# Fitting a nanobody to PqqD

PqqD is a small peptide chaperone of pyrroloquinoline quinone biosynthesis, and its surface poses a familiar chemical problem. Nonpolar side chains lie among charged ones, so a binder has to bury the first kind without stripping water from the second and leaving them unpaired. The binder here was a 117-residue nanobody, numbered sequentially along its chain rather than by an antibody scheme.

Target sequence: MSEPSTDTSIPRLAVGCRVRTVSPDEAMLLVPEGALRLKGAASEIISLIDGQRSVNAITTLLQQKHPATDSSQIAAEVNQFLEKLHARSVLLYKD

Starting nanobody: EVQLVESGGGLVQTGGSLRLSCTASGSFLGFFDRGWYRQVPGTQYELVAGIELFRGIKYEDSVKGRFTISRDNAKNTLYLQMNSLKPEDTGMYYCAGYPFSGSAGSWGQGTQVTVSS

Backbone model:
Amino acid sequence: MSEPSTDTSIPRLAVGCRVRTVSPDEAMLLVPEGALRLKGAASEIISLIDGQRSVNAITTLLQQKHPATDSSQIAAEVNQFLEKLHARSVLLYKD
Amino acid sequence: EVQLVESGGGLVQTGGSLRLSCTASGSFLGFFDRGWYRQVPGTQYELVAGIELFRGIKYEDSVKGRFTISRDNAKNTLYLQMNSLKPEDTGMYYCAGYPFSGSAGSWGQGTQVTVSS
């Protein structure tokens, strides 16, 4: 039986934070303190945060897009990335 | 500002091994898509090894089979295990984002690797 990880929490960027797409593989995360350039996996994850997709929806989209990558590893990396943003108050969750 | 601290370099004989470490501190988002770069005397910076979640691990041809990149997200640490070292591997080693356009301001001090013949 596959691991049932259905996180229905909906992440959104905190007030004063935005994402600007630079290219298909690059985004800028704008925060009050400045800007962070994100590439690769980080840019793909941050670009899916729209205040409407749940964590599970973000993870599923990335698993479908990257079938050669281990699905549980994608889930773990998404969770770790979102957790780091949340710990820095860049990301909040809707109830 | 993120600070990257490379360590683990040193002087070693041909055929020897070293393990490099890179630890991120400050407000860094972790080691998604990170790599090791080196500057061999008389050359430009080159990618030695990179790790990307979706595209996997990439090695420069001359180090394949000898070097292994890995990471520990809980410790915010990136590793490079270097085996069967050759004099040609001598250089200053830096960690940075991968793929990375790089500027001098986004590197740490680096860690020197010197391989004697």
């Amino acid at each position: 039986m596959s691991e049932p990880s259905t996180d229905t929490s909906i992440p959104r960027l905190a007030v004063g934070c935005r994402v600007r797409t630079v290219s298909p593989d690059e985004a800028m995360l704008l925060v009050p303190e400045g800007a962070l350039r994100l590439k690769g996996a980080a840019s793909e994850i941050i670009s899916l945060i729209d205040g409407q997709r749940s964590v599970n929806a973000i993870t599923t989209l990335l698993q479908q897009k990257h079938p050669a990558t281990d699905s549980s590893q994608i889930a773990a990396e998404v969770n770790q990335f979102l957790e780091k943003l949340h710990a820095r108050s860049v990301l909040l969750y809707k109830d | 500002e993120v600070q990257l601290v490379e360590s683990g370099g040193g002087l070693v004989q041909t055929g020897g091994s070293l393990r490099l470490s890179c630890t991120a501190s400050g407000s860094f988002l972790g080691f998604f898509d990170r790599g090791w770069y080196r500057q061999v005397p008389g050359t430009q910076y080159e990618l030695v090894a990179g790790i990307e979640l979706f595209r996997g691990i990439k090695y420069e041809d001359s180090v394949k089979g000898r070097f292994t990149i890995s990471r520990d997200n809980a410790k915010n640490t990136l590793y490079l295990q270097m085996n069967s070292l050759k004099p040609e591997d001598t250089g200053m080693y830096y960690c940075a984002g991968y793929p990375f356009s790089g500027s001098a301001g986004s590197w740490g001090q680096g860690t020197q690797v010197t391989v004697s013949s």

Nothing was measured in a lab: every structure and every effect described here was computed. Each design made one or more swaps in the nanobody and was compared with the baseline, the best design up to that point. The starting nanobody could not be placed reliably on the target, so its residues had no assignable contacts.

## The three binding loops

The first design, F28I+P99T, replaced an aromatic ring in CDR1 and a proline in CDR3 with β-branched residues. The modelled interface was plausibly as stable as before. Placement remained uncertain, and the baseline was kept.

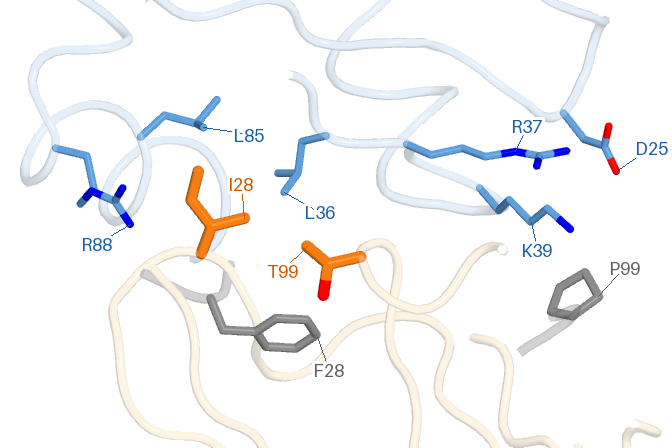
F28I+P99T near target D25, L36, R37, K39, L85 and R88, with old side chains in gray, new ones in orange and target residues in blue. Throughout, dashed lines are the polar contacts of just the one model drawn; the text follows the consensus of the predictions, so the two can differ.

F54L exchanged a CDR2 ring for a smaller aliphatic side chain. Predicted affinity fell relative to the baseline. There were no dependable contacts to explain this, but hydrophobic character alone was apparently not enough at this position.

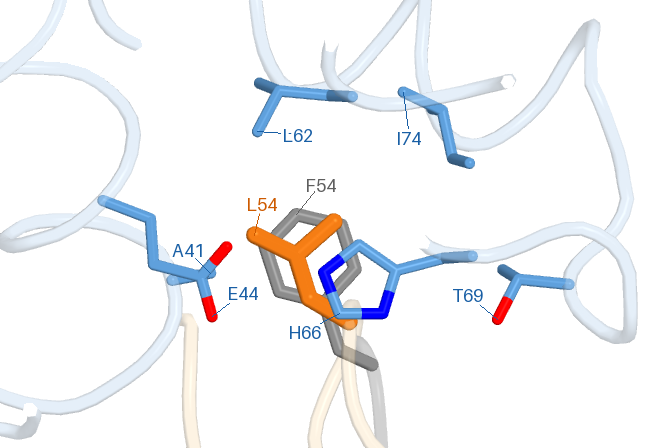
F54L with target A41, E44, L62, H66, T69 and I74.

D33T removed a negative charge at the end of CDR1. It had no appreciable effect on predicted binding and was not adopted. With the complex still unresolved, this said little about what the aspartate might contribute in a settled interface.

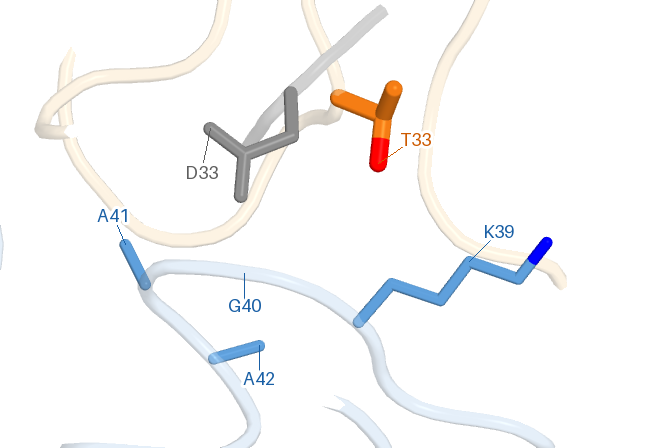
D33T with target K39, G40, A41 and A42.

G30K+F54Y put a lysine in CDR1 and added a hydroxyl to the CDR2 ring. With this pair, the nanobody was expected to bind less tightly. No reliable arrangement emerged, and either swap could have been responsible.

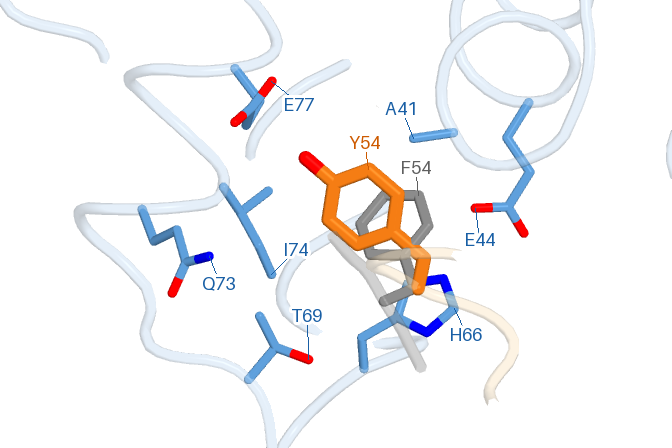
F54Y with target A41, E44, H66, T69, Q73, I74 and E77.

F54V shortened the same CDR2 side chain to a compact, branched one. Computed affinity decreased. Contacts again could not be assigned, though the result agreed with F54L in suggesting that a smaller hydrophobe could not stand in for the ring.

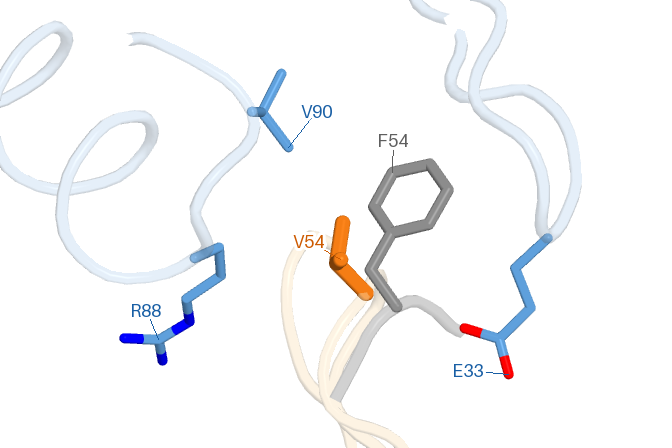
F54V, with the old binder laid onto the new pose, near target E33, R88 and V90.

S27K+L29F+G30P+F54R added positive charge to two loops and made CDR1 bulkier and stiffer. The predicted interface was plausibly less stable. The nanobody still had no trustworthy position, and the four swaps could not be separated.

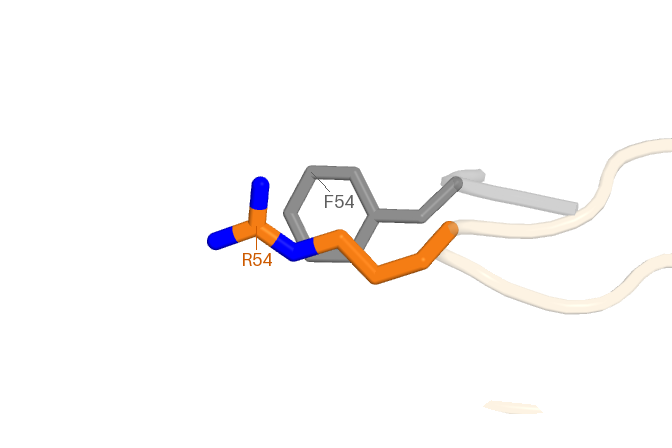
F54R, with the old binder laid onto the new pose and no target residue close enough to draw.

L29F+F54S added a ring to CDR1 while trading the one in CDR2 for a small polar group. This variant's predicted affinity was below the baseline's. The structure offered no explanation, but a ring at 29 evidently did not rescue a design with serine at 54.

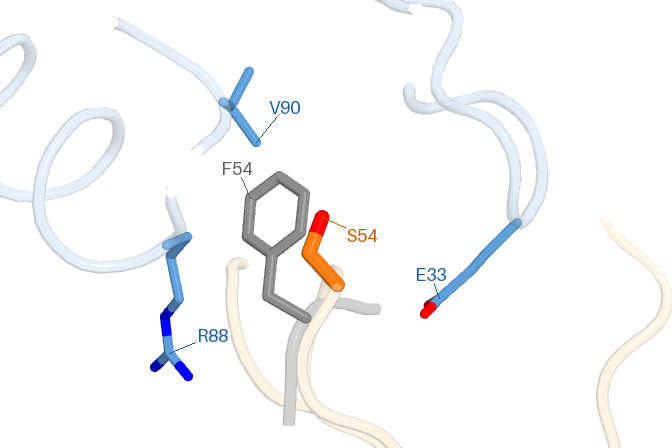
F54S, with the old binder laid onto the new pose, near target E33, R88 and V90.

S27T+F32Y+L53M+F54Y made four conservative changes across CDR1 and CDR2. Together they left predicted binding about unchanged. The binding geometry stayed uncertain, and none was carried forward.

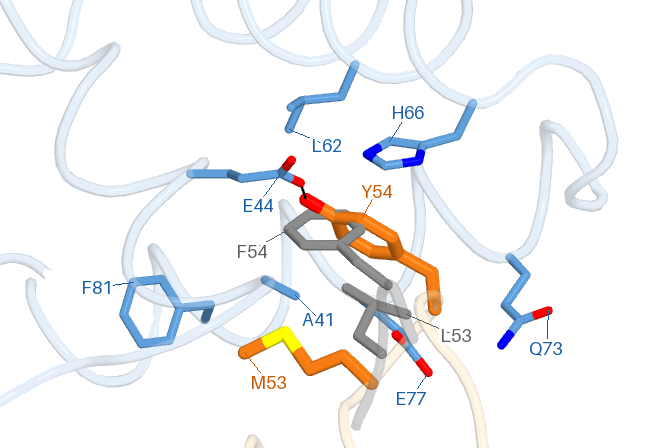
F54Y and L53M, with the old binder laid onto the new pose, near target A41, E44, L62, H66, Q73, E77 and F81.

F54Y was then made alone. With only the hydroxyl added, the nanobody was expected to bind less tightly. No firm contacts showed why, although a hydroxyl is costly to bury without a partner. The accompanying swaps in the previous design may have offset that cost.

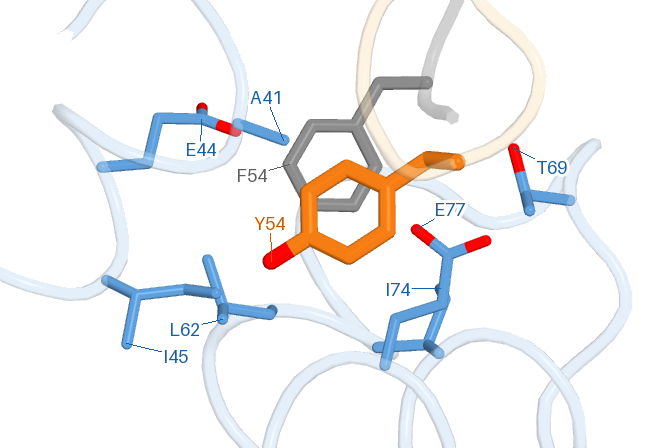
F54Y with target A41, E44, I45, L62, T69, I74 and E77.

## CDR3 and its neighbours

P99G replaced the most constrained residue with the most flexible one, at a CDR3 position with no assignable contacts. Predicted affinity increased, and this design became the baseline. The nanobody now took a definite position, with G99 making a backbone-to-backbone hydrogen bond to R37 in a target strand.

Proline restricts the chain and lacks an amide hydrogen, so removing it probably helped CDR3 lie along that strand. Threonine also has that hydrogen, yet brought no gain alongside F28I. Glycine's flexibility or lack of a side chain may therefore have mattered too.

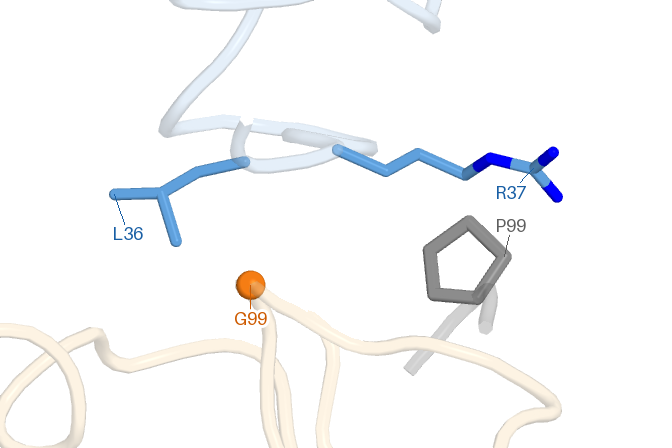
P99G, with the old binder laid onto the new pose, near target L36 and R37.

Y98W+G99T+F100L rewrote this stretch. Y98 had rested against target L38 and K39 and hydrogen-bonded to the K39 backbone, G99 had paired with target R37, and F100 had covered target L36. The modelled interface was plausibly less stable, and the nanobody could no longer be placed reliably. A branched residue at 99 may have hindered the close approach of the backbones, but the other swaps could also have contributed.

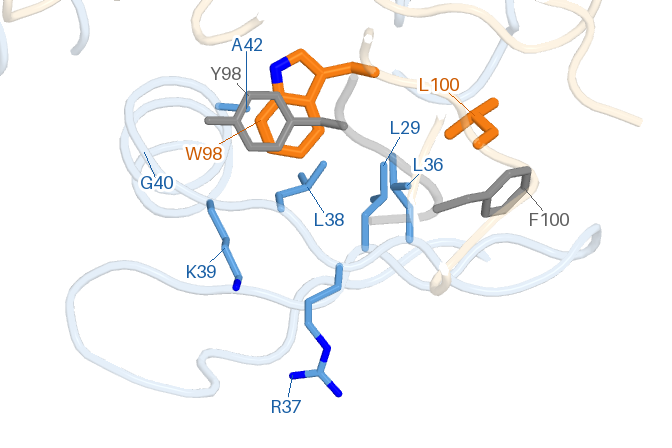
Y98W and F100L with target L29, L36, R37, L38, K39, G40 and A42.

S27K+F28L+F100E+S101T changed both CDR1 and CDR3. S27 had leaned on and hydrogen-bonded to target R88, and F28 had nestled against target L36, L85 and R88. F100 had covered target L36, while S101 had grazed target R37. Predicted affinity dropped below the baseline's.

The nanobody shifted. K27 stayed against target R88 and bonded to the target's A87 backbone, but L28 only brushed target K84, E100 only brushed target R37, and T101 had no lasting contact. The nanobody's R34 also came close to target K84, a pairing of like charges. Lost nonpolar burial and this repulsion were both plausible causes.

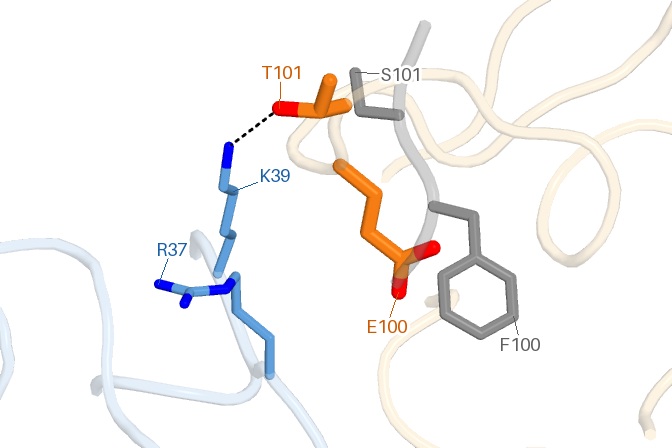
F100E and S101T, with the old binder laid onto the new pose, near target R37 and K39.

F28I+F31N+Y98W+F100L replaced four aromatics: F28 against target L36, L85 and R88, F31 against target F81, Y98 against target L38 and K39, and F100 against target L36. The combination weakened predicted binding. L100 still reached target L36, and I28 made a backbone hydrogen bond with target K84. However, N31 merely skimmed target K84, and W98 skimmed target K39 without the tyrosine's hydrogen bond. The overall loss of packing probably outweighed the new bond.

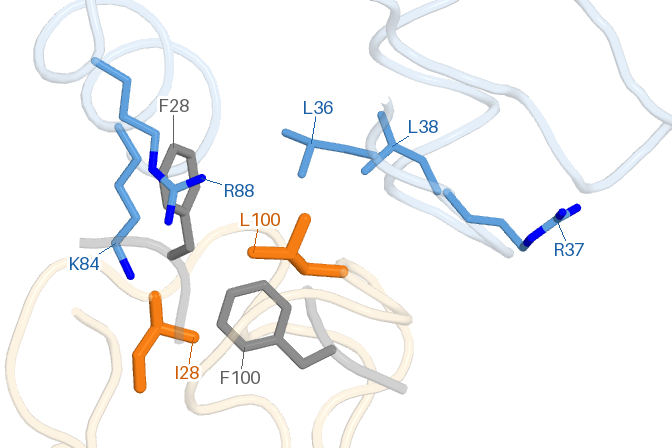
F100L and F28I with target L36, R37, L38, K84 and R88.

## The helical face and its rim

G26D+F32I altered both ends of CDR1. G26 had made no lasting contact, whereas F32 had sat against A41, A42, I45, E77 and F81 on the target's helices. With these swaps, the nanobody was expected to bind more tightly, and the design became the baseline.

I32 kept those partners except I45, and D26 lightly touched target K84. S27 gained a backbone hydrogen bond with target R88, and L29 settled against that arginine. The smaller residue at 32 may have let the loop reseat, while the aspartate may have suited the nearby positive charge. Neither swap was tested alone.

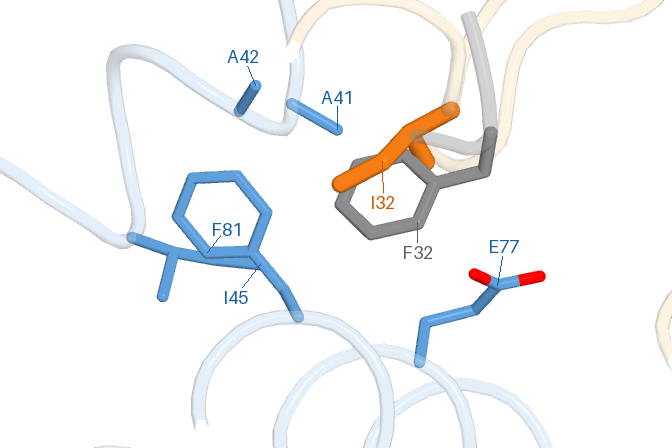
F32I with target A41, A42, I45, E77 and F81.

F31N+E52R+F100I+S101D changed four residues that had no persistent target contacts in this baseline, including the two phenylalanines that had been engaged earlier. Computed affinity increased, and all four were carried forward. N31 just reached target K84, and the others still made no steady contact, so the contacts did not explain the gain. Changes in loop shape or longer-range electrostatics were possible reasons.

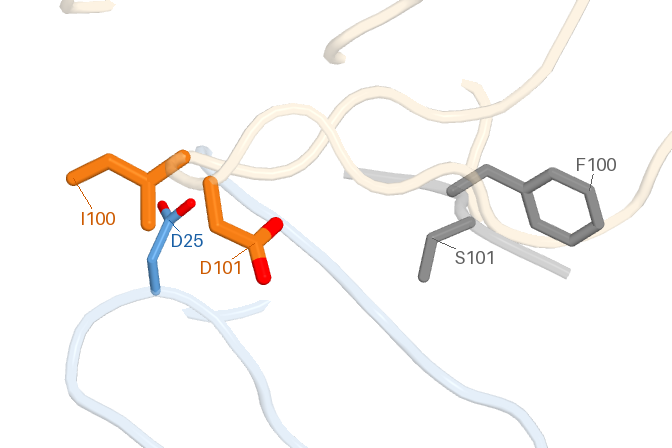
F100I and S101D, with the old binder laid onto the new pose, near target D25.

L53M+F54L+A104I returned to CDR2, with one further swap in CDR3. L53 had lain against target A41, T69, Q73 and E77, with a backbone hydrogen bond to T69. F54 had been surrounded by target A41, E44, L62, H66, T69 and I74, while A104 had no steady partner. The predicted interface was plausibly far less stable, and the nanobody lost its defined position.

The swaps were not separated here, but F54L had already been unfavorable alone. A flat, nonpolar ring probably filled this pocket in a way that smaller or more polar side chains could not.

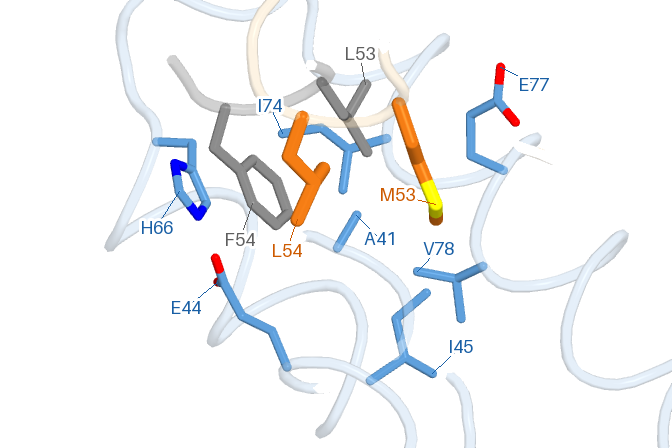
F54L and L53M with target A41, E44, I45, H66, I74, E77 and V78.

## Along the target's lysines

F28I+G99A+I100M changed lightly engaged positions. F28 had only grazed target K84, G99 had grazed target K39, and I100 had no consistent contact. Predicted affinity for this variant was lower than the baseline's.

I28 now leaned on target R88 and A99 on target K39, while M100 stayed unengaged. Elsewhere, S27 lost its backbone bond with target R88, and L29 lost its packing against target K84 and L85. The swapped residues thus gained contacts while their neighbours lost them, which suggested that CDR1 had been displaced from a better fit.

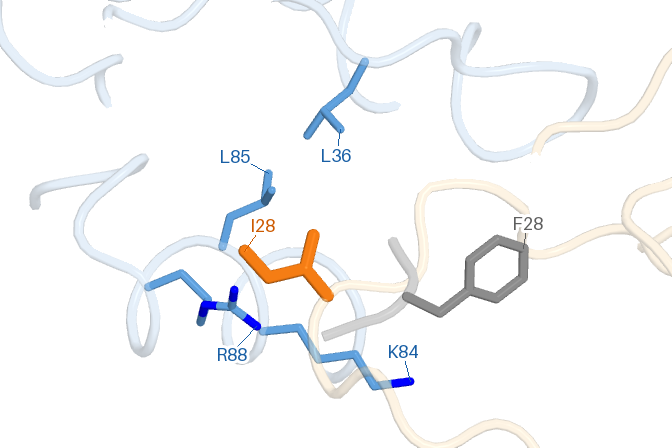
F28I with target L36, K84, L85 and R88.

K58N+Y98L+S103G removed a charge from CDR2 and trimmed two CDR3 side chains. K58 and S103 had no steady partners, and Y98 by now only brushed target K39. The combination greatly improved predicted binding and became the baseline.

The new residues touched no more than the old ones had, and the gains appeared elsewhere. G99 paired its backbone with that of target K39, I100 came against target L38, and I32 pressed on target E77, although the nanobody's R71 lost its salt bridge to that glutamate. A slimmer, more flexible CDR3 may have fitted the strand more closely, but no single swap could be credited.

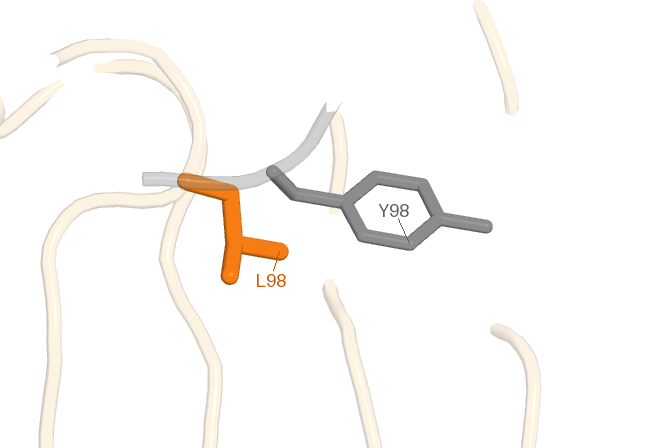
Y98L, with no target residue close enough to draw.

## The whole interface

That last design was the best overall, with a confidently modelled interface and far better predicted binding than the start. It carried G26D+F31N+F32I+E52R+K58N+Y98L+P99G+F100I+S101D+S103G.

Final nanobody: EVQLVESGGGLVQTGGSLRLSCTASDSFLGNIDRGWYRQVPGTQYELVAGIRLFRGINYEDSVKGRFTISRDNAKNTLYLQMNSLKPEDTGMYYCAGLGIDGGAGSWGQGTQVTVSS

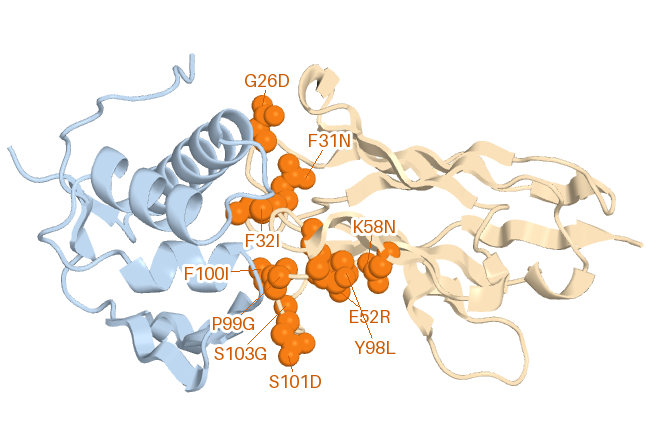
The final complex, with the target in pale blue, the nanobody in pale orange and side chains that differ from the start as orange spheres.

## What PqqD asks of a binder

On the helical face, the predictions favored nonpolar side chains of particular shapes. The nanobody's F54 sat among target A41, E44, L62, H66 and I74, with L53 beside it against target A41, T69, Q73 and E77. I32 covered target A41, A42, E77 and F81. Polar contacts bordered this core: D33 hydrogen-bonded to the target's A41 backbone, and R55 formed a salt bridge with target D25.

Along the target's strand, they favored backbone pairing with complementary charge. G99 paired with target K39, and I100 supplied a hydrophobe for target L38. D101 paired with the backbone of target R37 and formed salt bridges with R37 and K39. Glycine at 99 was the only gain traced to a single swap, and the contacts of I100 and D101 appeared only after later changes.

Around target K84, L85 and R88, they favored a CDR1 that kept L29 packed and allowed backbone hydrogen bonds at S27 and F28. The predictions argued against replacing F54 and against proline at 99. Less firmly, because those swaps came in groups, they also argued against other side chains at 99, tryptophan at 98, smaller residues at 28, and bringing positive charge close to target K84.